Biochemist: The site on this HIT family protein is largely helical, with nonpolar patches lying among acidic, basic and amide side chains. How does a 70-residue minibinder cover the greasy parts while accommodating their polar neighbours?

The target sequence is: MKSAEPCMYCQEDNRLCELMLKVAKLDTSTVYLYRETSYPGRCVLAVNRHVHKLTELSEEERNGLFREVTLVAGAIISLYGPQHMNYLILGDKSPHLHVHLVPKYQDGKDWGSVFQMMPSPSKFLEDQEYSRQIALLRQELMGS

The starting binder is: NRREELIQDALELADSFIHRHSPEELIEFAKDYYEALKERNPDLFEDEEEFEEIFSEAAEEIRRYARRRR

Here is the predicted structure of the unmutated complex.
Amino acid sequence: MKSAEPCMYCQEDNRLCELMLKVAKLDTSTVYLYRETSYPGRCVLAVNRHVHKLTELSEEERNGLFREVTLVAGAIISLYGPQHMNYLILGDKSPHLHVHLVPKYQDGKDWGSVFQMMPSPSKFLEDQEYSRQIALLRQELMGS
Amino acid sequence: NRREELIQDALELADSFIHRHSPEELIEFAKDYYEALKERNPDLFEDEEEFEEIFSEAAEEIRRYARRRR
């Protein structure tokens, strides 16, 4: 019998809130703004159903997920102006299927190389600034 | 409706920060949130009076929410 911690995406508990802040719940996924800001505008999309693998998604869910990835990437591009977006799906430690959307800037961190999952040193904004960014992201997502 | 959605937005934002902030700080975050929306969409609120009415209602809902979470 294997013991596992409850999924932070399913629980939406303090573990999740310390890493990322909820922006919007979409049809297939929920969008979060990442608190660590070495790549300004970094978001995470977590599938609304607890599944671990892309292969567990129905065709409709796969299409919905990538439509939402595209929608959110567009919002990030509009608001933050990155030169390129990086996309990553992992799950070794937190298997609930989620996608990192990581904006990259030519004068910014790690241009031309792989982004750091947990940058060191970590960079954070004042909490008031996160509230403003959430408002702007949400408005862009609703306006599409 | 739009008013109800705006109030729910403020409560969801407050929930994200409730473990680190006082109710007064959460209310200020809601104000910042609404002002950012208004800056990008000037027509979102009919006028300053509507802004203040919606914000006042959000503040009251945040206070109620914070009391329940103590």

Structural biologist: All structures and outcomes here are computed, and none has been confirmed by experiment. The binder engages the target mainly through its first two helices. Each variant is compared with the baseline, the best design so far.

Biochemist: What does D32->A do in the binder's second helix?

Structural biologist: It is predicted to be beneficial. Aspartate only grazes target Q128, while alanine lightly brushes Q128, S131 and R132, so the gain may come from removing a carboxylate from the interface. Binder R20 also gains a salt bridge to target E18, though binder H21 loses its packing against D127. This becomes the baseline.

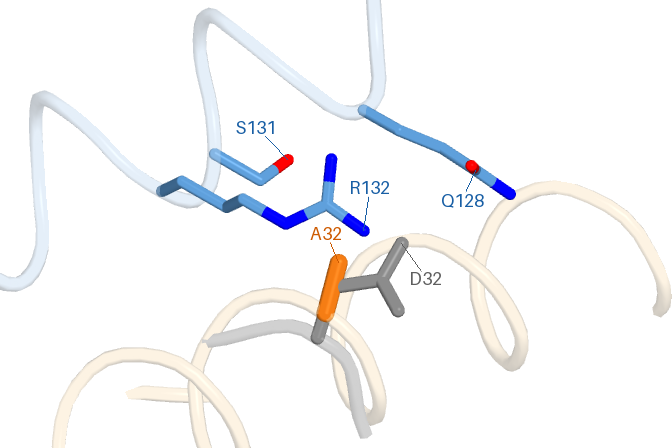
D32->A beside target Q128, S131 and R132, with the old side chain gray, the new one orange and target residues blue. Here and below, any dashes link polar atoms that lie close in one sampled model; the text follows the consensus of the predictions, so the two can differ.

Biochemist: And E28->Y, a turn earlier?

Structural biologist: The prediction is neutral. Tyrosine rests against target Q128, which glutamate hardly reaches, but the extra contact brings no evident benefit. E28 stays.

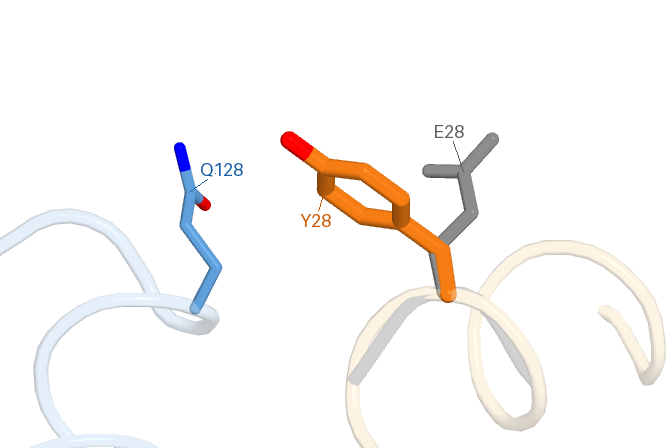
E28->Y with target Q128.

Biochemist: What about L13->V + E28->S + A32->K + L37->P?

Structural biologist: Together they are predicted to be strongly deleterious, and no reliable binding arrangement emerges. In the baseline, L13 meets target S131, and L37 meets A135 and Q139. Proline could disrupt the second helix, but no single replacement can be blamed.

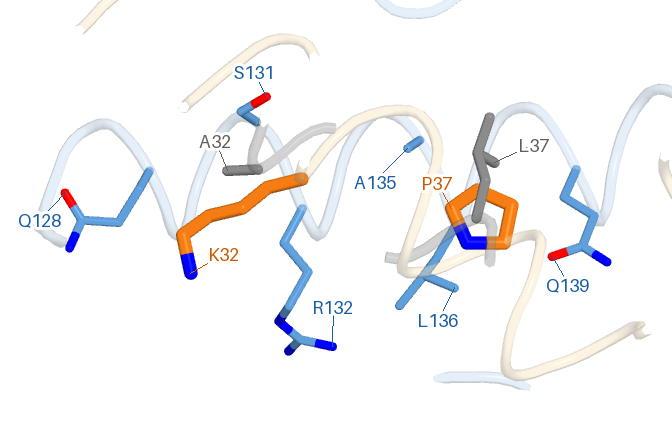
L37->P and A32->K with target Q128, S131, R132, A135, L136 and Q139.

Biochemist: How does F29->R fare?

Structural biologist: It is predicted to destabilize the complex severely. The phenylalanine lies against target D127 and Q128, whereas with arginine the binder's placement becomes uncertain. Even beside an acid, this position seems to prefer a nonpolar group.

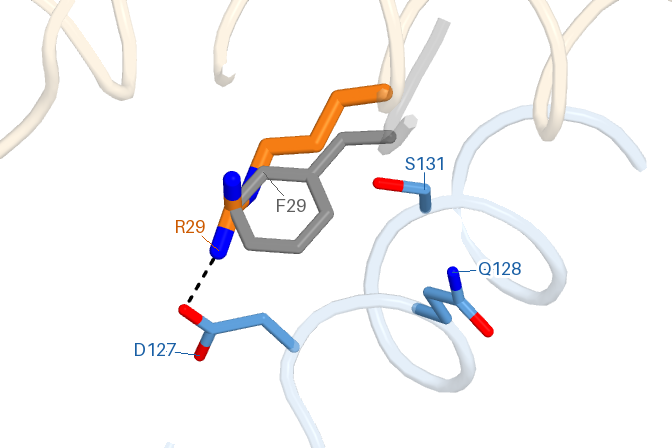
F29->R with target D127, Q128 and S131.

Biochemist: Take F17->L + E28->Q + A32->D + E35->K.

Structural biologist: A large destabilization is predicted, with no dependable docking. The set removes the ring touching target L21 and D127 and restores the aspartate at binder position 32. Either could matter, while E28 and E35 have little or no contact to lose.

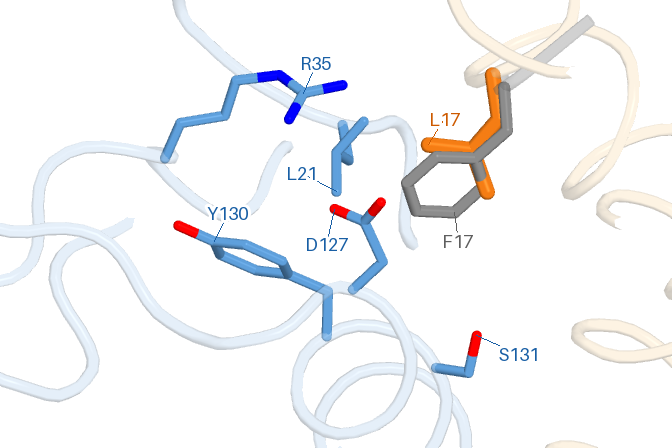
F17->L with target L21, R35, D127, Y130 and S131.

Biochemist: What happens with S16->N in the first helix?

Structural biologist: That is predicted to stabilize the complex greatly. Serine only skims target C17, L21, K22 and R35. Asparagine settles against L21 and K22 and hydrogen-bonds to the K22 backbone, so its longer amide side chain apparently reaches a partner that serine misses. It joins A32 in the baseline.

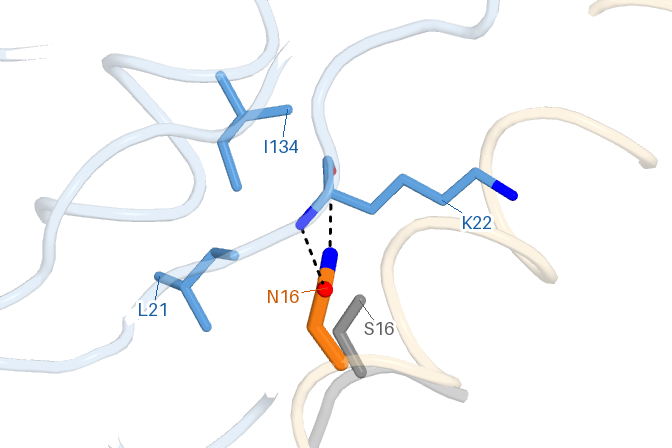
S16->N with target L21, K22 and I134.

Biochemist: And L13->Y + F17->L + R20->W + N41->D?

Structural biologist: The predicted effect is heavily deleterious, leaving the binding mode unresolved. The set alters L13, which touches target S131 and I134, takes away the F17 ring and removes R20's salt bridge to E18. N41 only grazes Q139. Their separate effects are unknown.

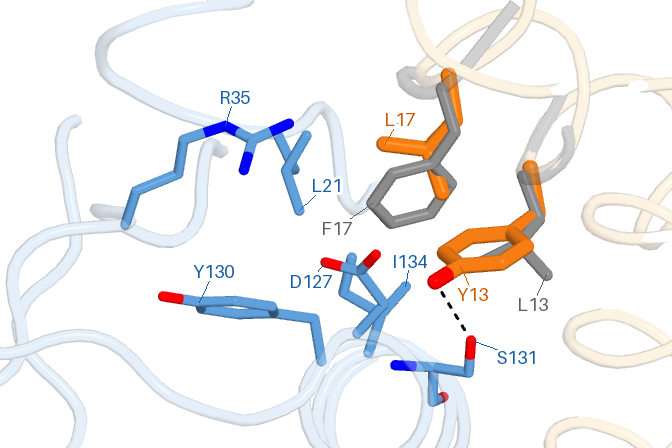
L13->Y and F17->L with target L21, R35, D127, Y130, S131 and I134.

Biochemist: What of R40->K, at the end of the second helix?

Structural biologist: It is predicted to be neutral. Both side chains lie along target L136 and Q139 and form a salt bridge with E140, so either long, positive residue seems to serve. R40 is kept.

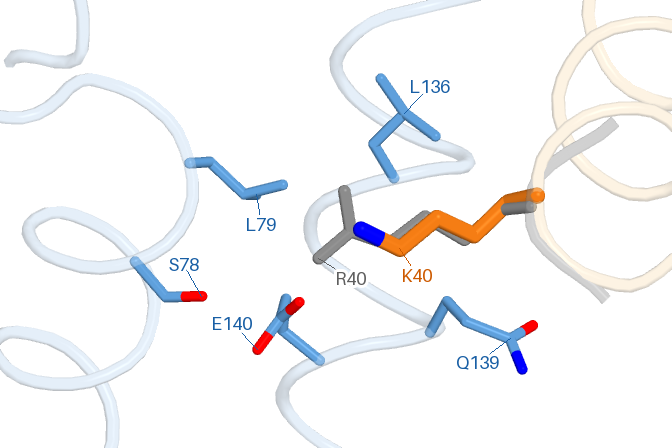
R40->K with target S78, L79, L136, Q139 and E140.

Biochemist: How about A32->Q?

Structural biologist: Glutamine is predicted to be very deleterious. It touches target Q128, as alanine does in this baseline, but binder Y33 loses contact with I134 and A36 with R132. New contacts from binder D9 to R138 and F17 to Y130 do not compensate. A long polar group here may unseat the helix.

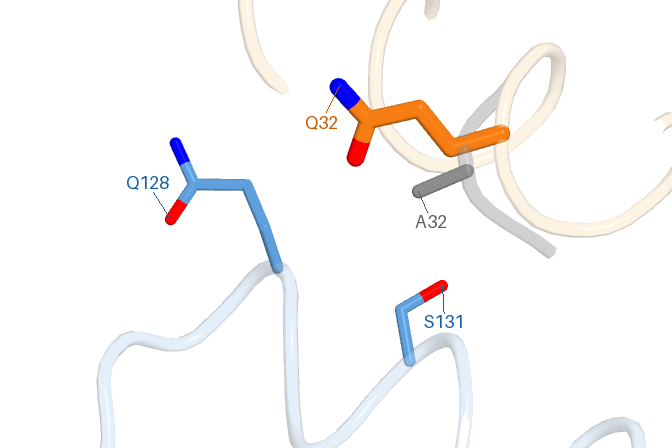
A32->Q with target Q128 and S131.

Biochemist: What does F29->L give?

Structural biologist: Essentially no change is predicted. Leucine keeps the contacts with target D127 and Q128, and its backbone hydrogen-bonds to S131. Aromaticity therefore looks dispensable here, although F29 remains in the baseline.

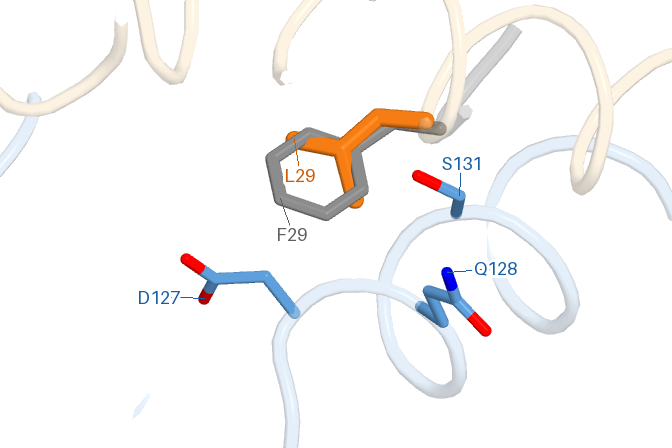
F29->L with target D127, Q128 and S131.

Biochemist: And H21->K, in the loop between those helices?

Structural biologist: It is predicted to destabilize the complex sharply. Histidine's hydrogen bond to target D127 becomes a salt bridge, while binder F17 loses contact with that aspartate. The compact ring may support a local geometry that flexible lysine cannot, despite its complementary charge.

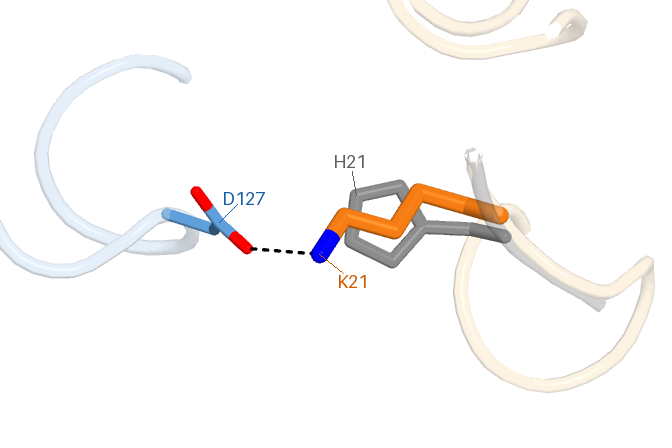
H21->K with target D127.

Biochemist: What is the effect of Y33->T?

Structural biologist: It is strongly deleterious in the prediction. From the second helix, tyrosine spans target I134, A135 and R138 and hydrogen-bonds to R138. Threonine reaches only A135, probably being too short. Contacts along the first helix shift too, with binder N16 no longer resting against K22.

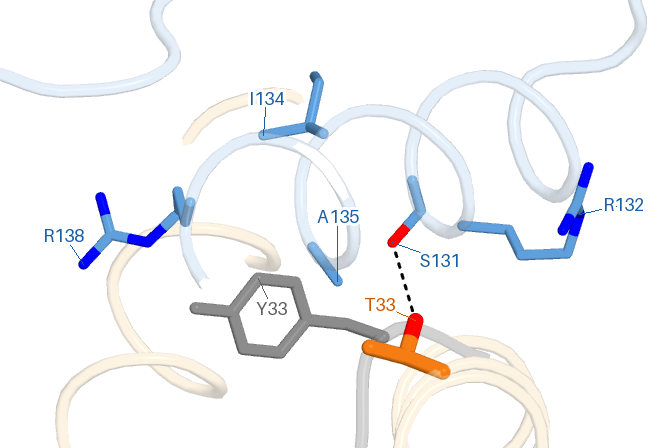
Y33->T with target S131, R132, I134, A135 and R138.

Biochemist: How does F29->W compare?

Structural biologist: A major loss of stability is predicted. Tryptophan adds target S131 to the contacts with D127 and Q128, but binder Y33 leaves I134, H19 leaves N14, and R20 switches its salt bridge from E18 to D127. The larger ring seems to push the binder into a poorer fit.

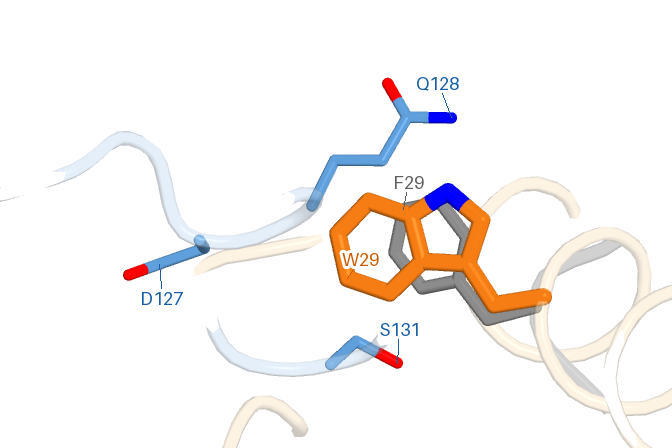
F29->W with target D127, Q128 and S131, the old binder overlaid on the new pose.

Biochemist: And Y33->K?

Structural biologist: Lysine is predicted to destabilize the complex substantially. It retains only target A135, losing I134 and the hydrogen bond to R138, and binder L13 comes away from S131 and I134. Length alone apparently cannot replace the tyrosine ring, and a positive charge near R138 may add to the cost.

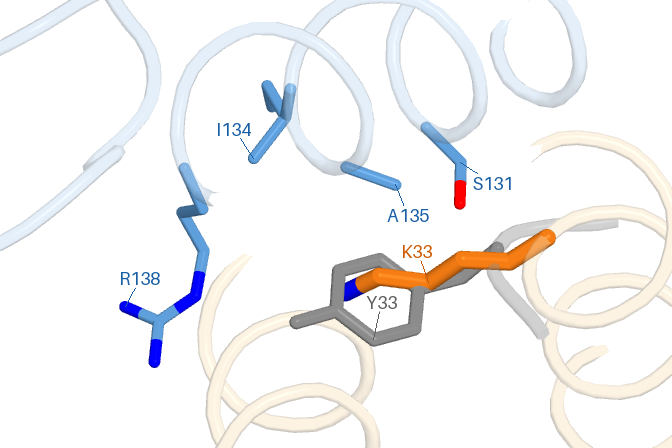
Y33->K with target S131, I134, A135 and R138.

Biochemist: What about E28->Q alone?

Structural biologist: That is predicted to be neutral. Either residue makes only glancing contact with target Q128, so the charge seems unimportant at this peripheral position. The baseline is unchanged.

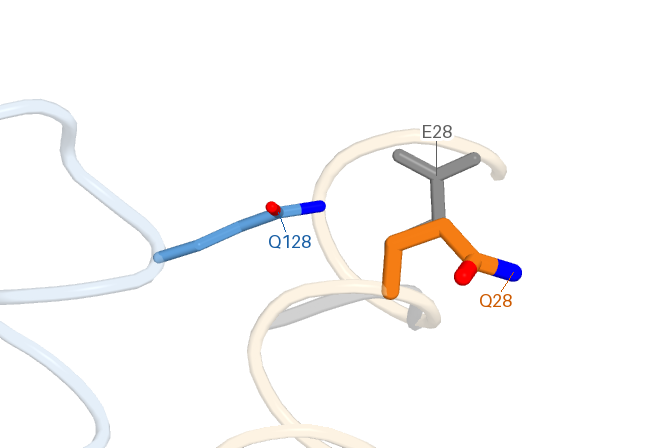
E28->Q with target Q128.

Biochemist: Consider A32->I + F55->H + R64->E + R70->Q.

Structural biologist: The combination is predicted to be beneficial and becomes the baseline. Isoleucine touches target R132 as well as Q128, plausibly fitting against their aliphatic portions. Binder H21 regains packing against D127, while R40 loses Q139. The other replacements, in the third helix and tail, make no consistent target contact, but they could act through fold or charge, so I32 cannot take sole credit.

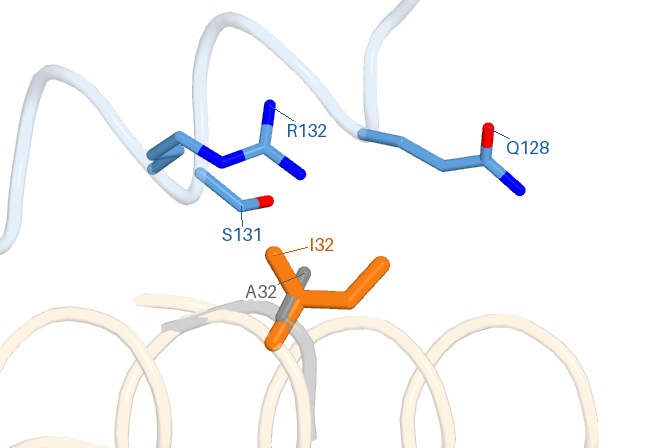
A32->I with target Q128, S131 and R132.

Biochemist: What does F17->Y do?

Structural biologist: It is predicted to be markedly deleterious. Tyrosine keeps the contacts with target L21 and D127 and adds hydrogen bonds to S131 and the D127 backbone. The contacts do not explain the loss, though burying a hydroxyl may cost more than those bonds repay.

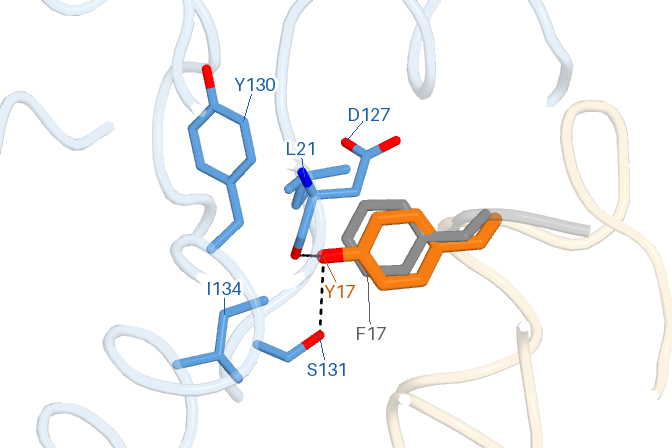
F17->Y with target L21, D127, Y130, S131 and I134.

Biochemist: And F17->N?

Structural biologist: The complex is predicted to be much less stable. Asparagine only brushes target L21 and R35, binder L13 loses I134, and H21 loses its hydrogen bond to D127. A small polar group probably leaves the ring's space unfilled.

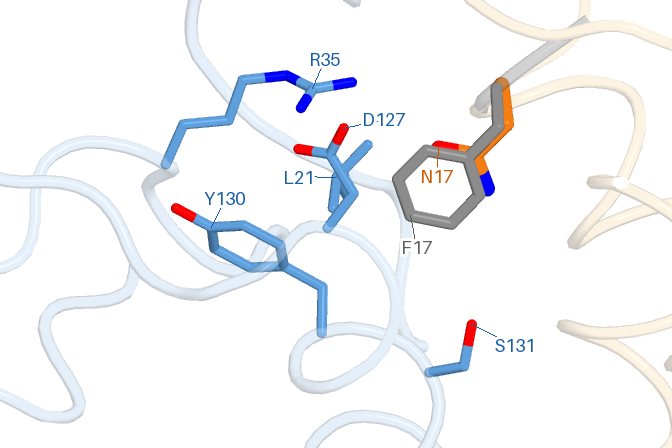
F17->N with target L21, R35, D127, Y130 and S131.

Biochemist: Which design comes out best overall?

Structural biologist: The one carrying S16->N + A32->I + F55->H + R64->E + R70->Q. It is predicted to form a far more stable complex than the starting binder, with a confidently modelled interface.

Its sequence is: NRREELIQDALELADNFIHRHSPEELIEFAKIYYEALKERNPDLFEDEEEFEEIHSEAAEEIREYARRRQ

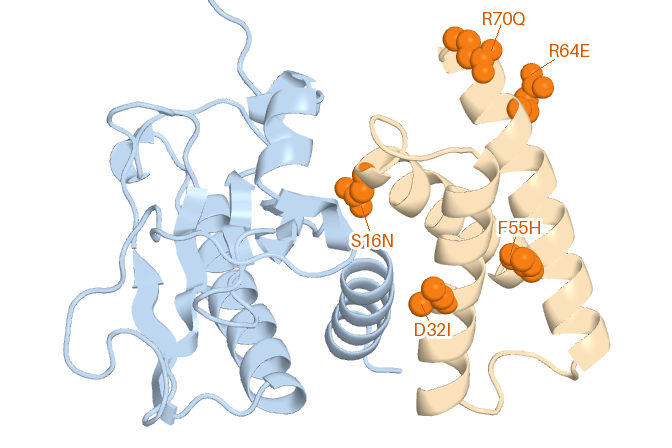
The final complex, with the target pale blue, the binder pale orange and side chains that differ from the start as orange spheres.

Biochemist: So what does this target want from a binder?

Structural biologist: The predictions favor asparagine at binder position 16, bonding to the target K22 backbone, and phenylalanine at 17, against L21 and D127. They favor histidine at 21 for D127, and tyrosine at 33 across I134, A135 and R138. Position 29 suits phenylalanine or leucine. Position 32 suits a nonpolar residue, either alanine or, with its accompanying replacements, isoleucine. Arginine or lysine at 40 pairs with target E140, and position 28 is tolerant. Binder D9 and E12 pair with R138, and L13 and L37 add packing, though none of these is varied alone.

The predictions argue against tyrosine or asparagine at 17, lysine at 21, arginine or tryptophan at 29, aspartate or glutamine at 32, and threonine or lysine at 33. An added hydrogen bond or salt bridge is not enough by itself, and seems to help only when the side chain also fits its surroundings.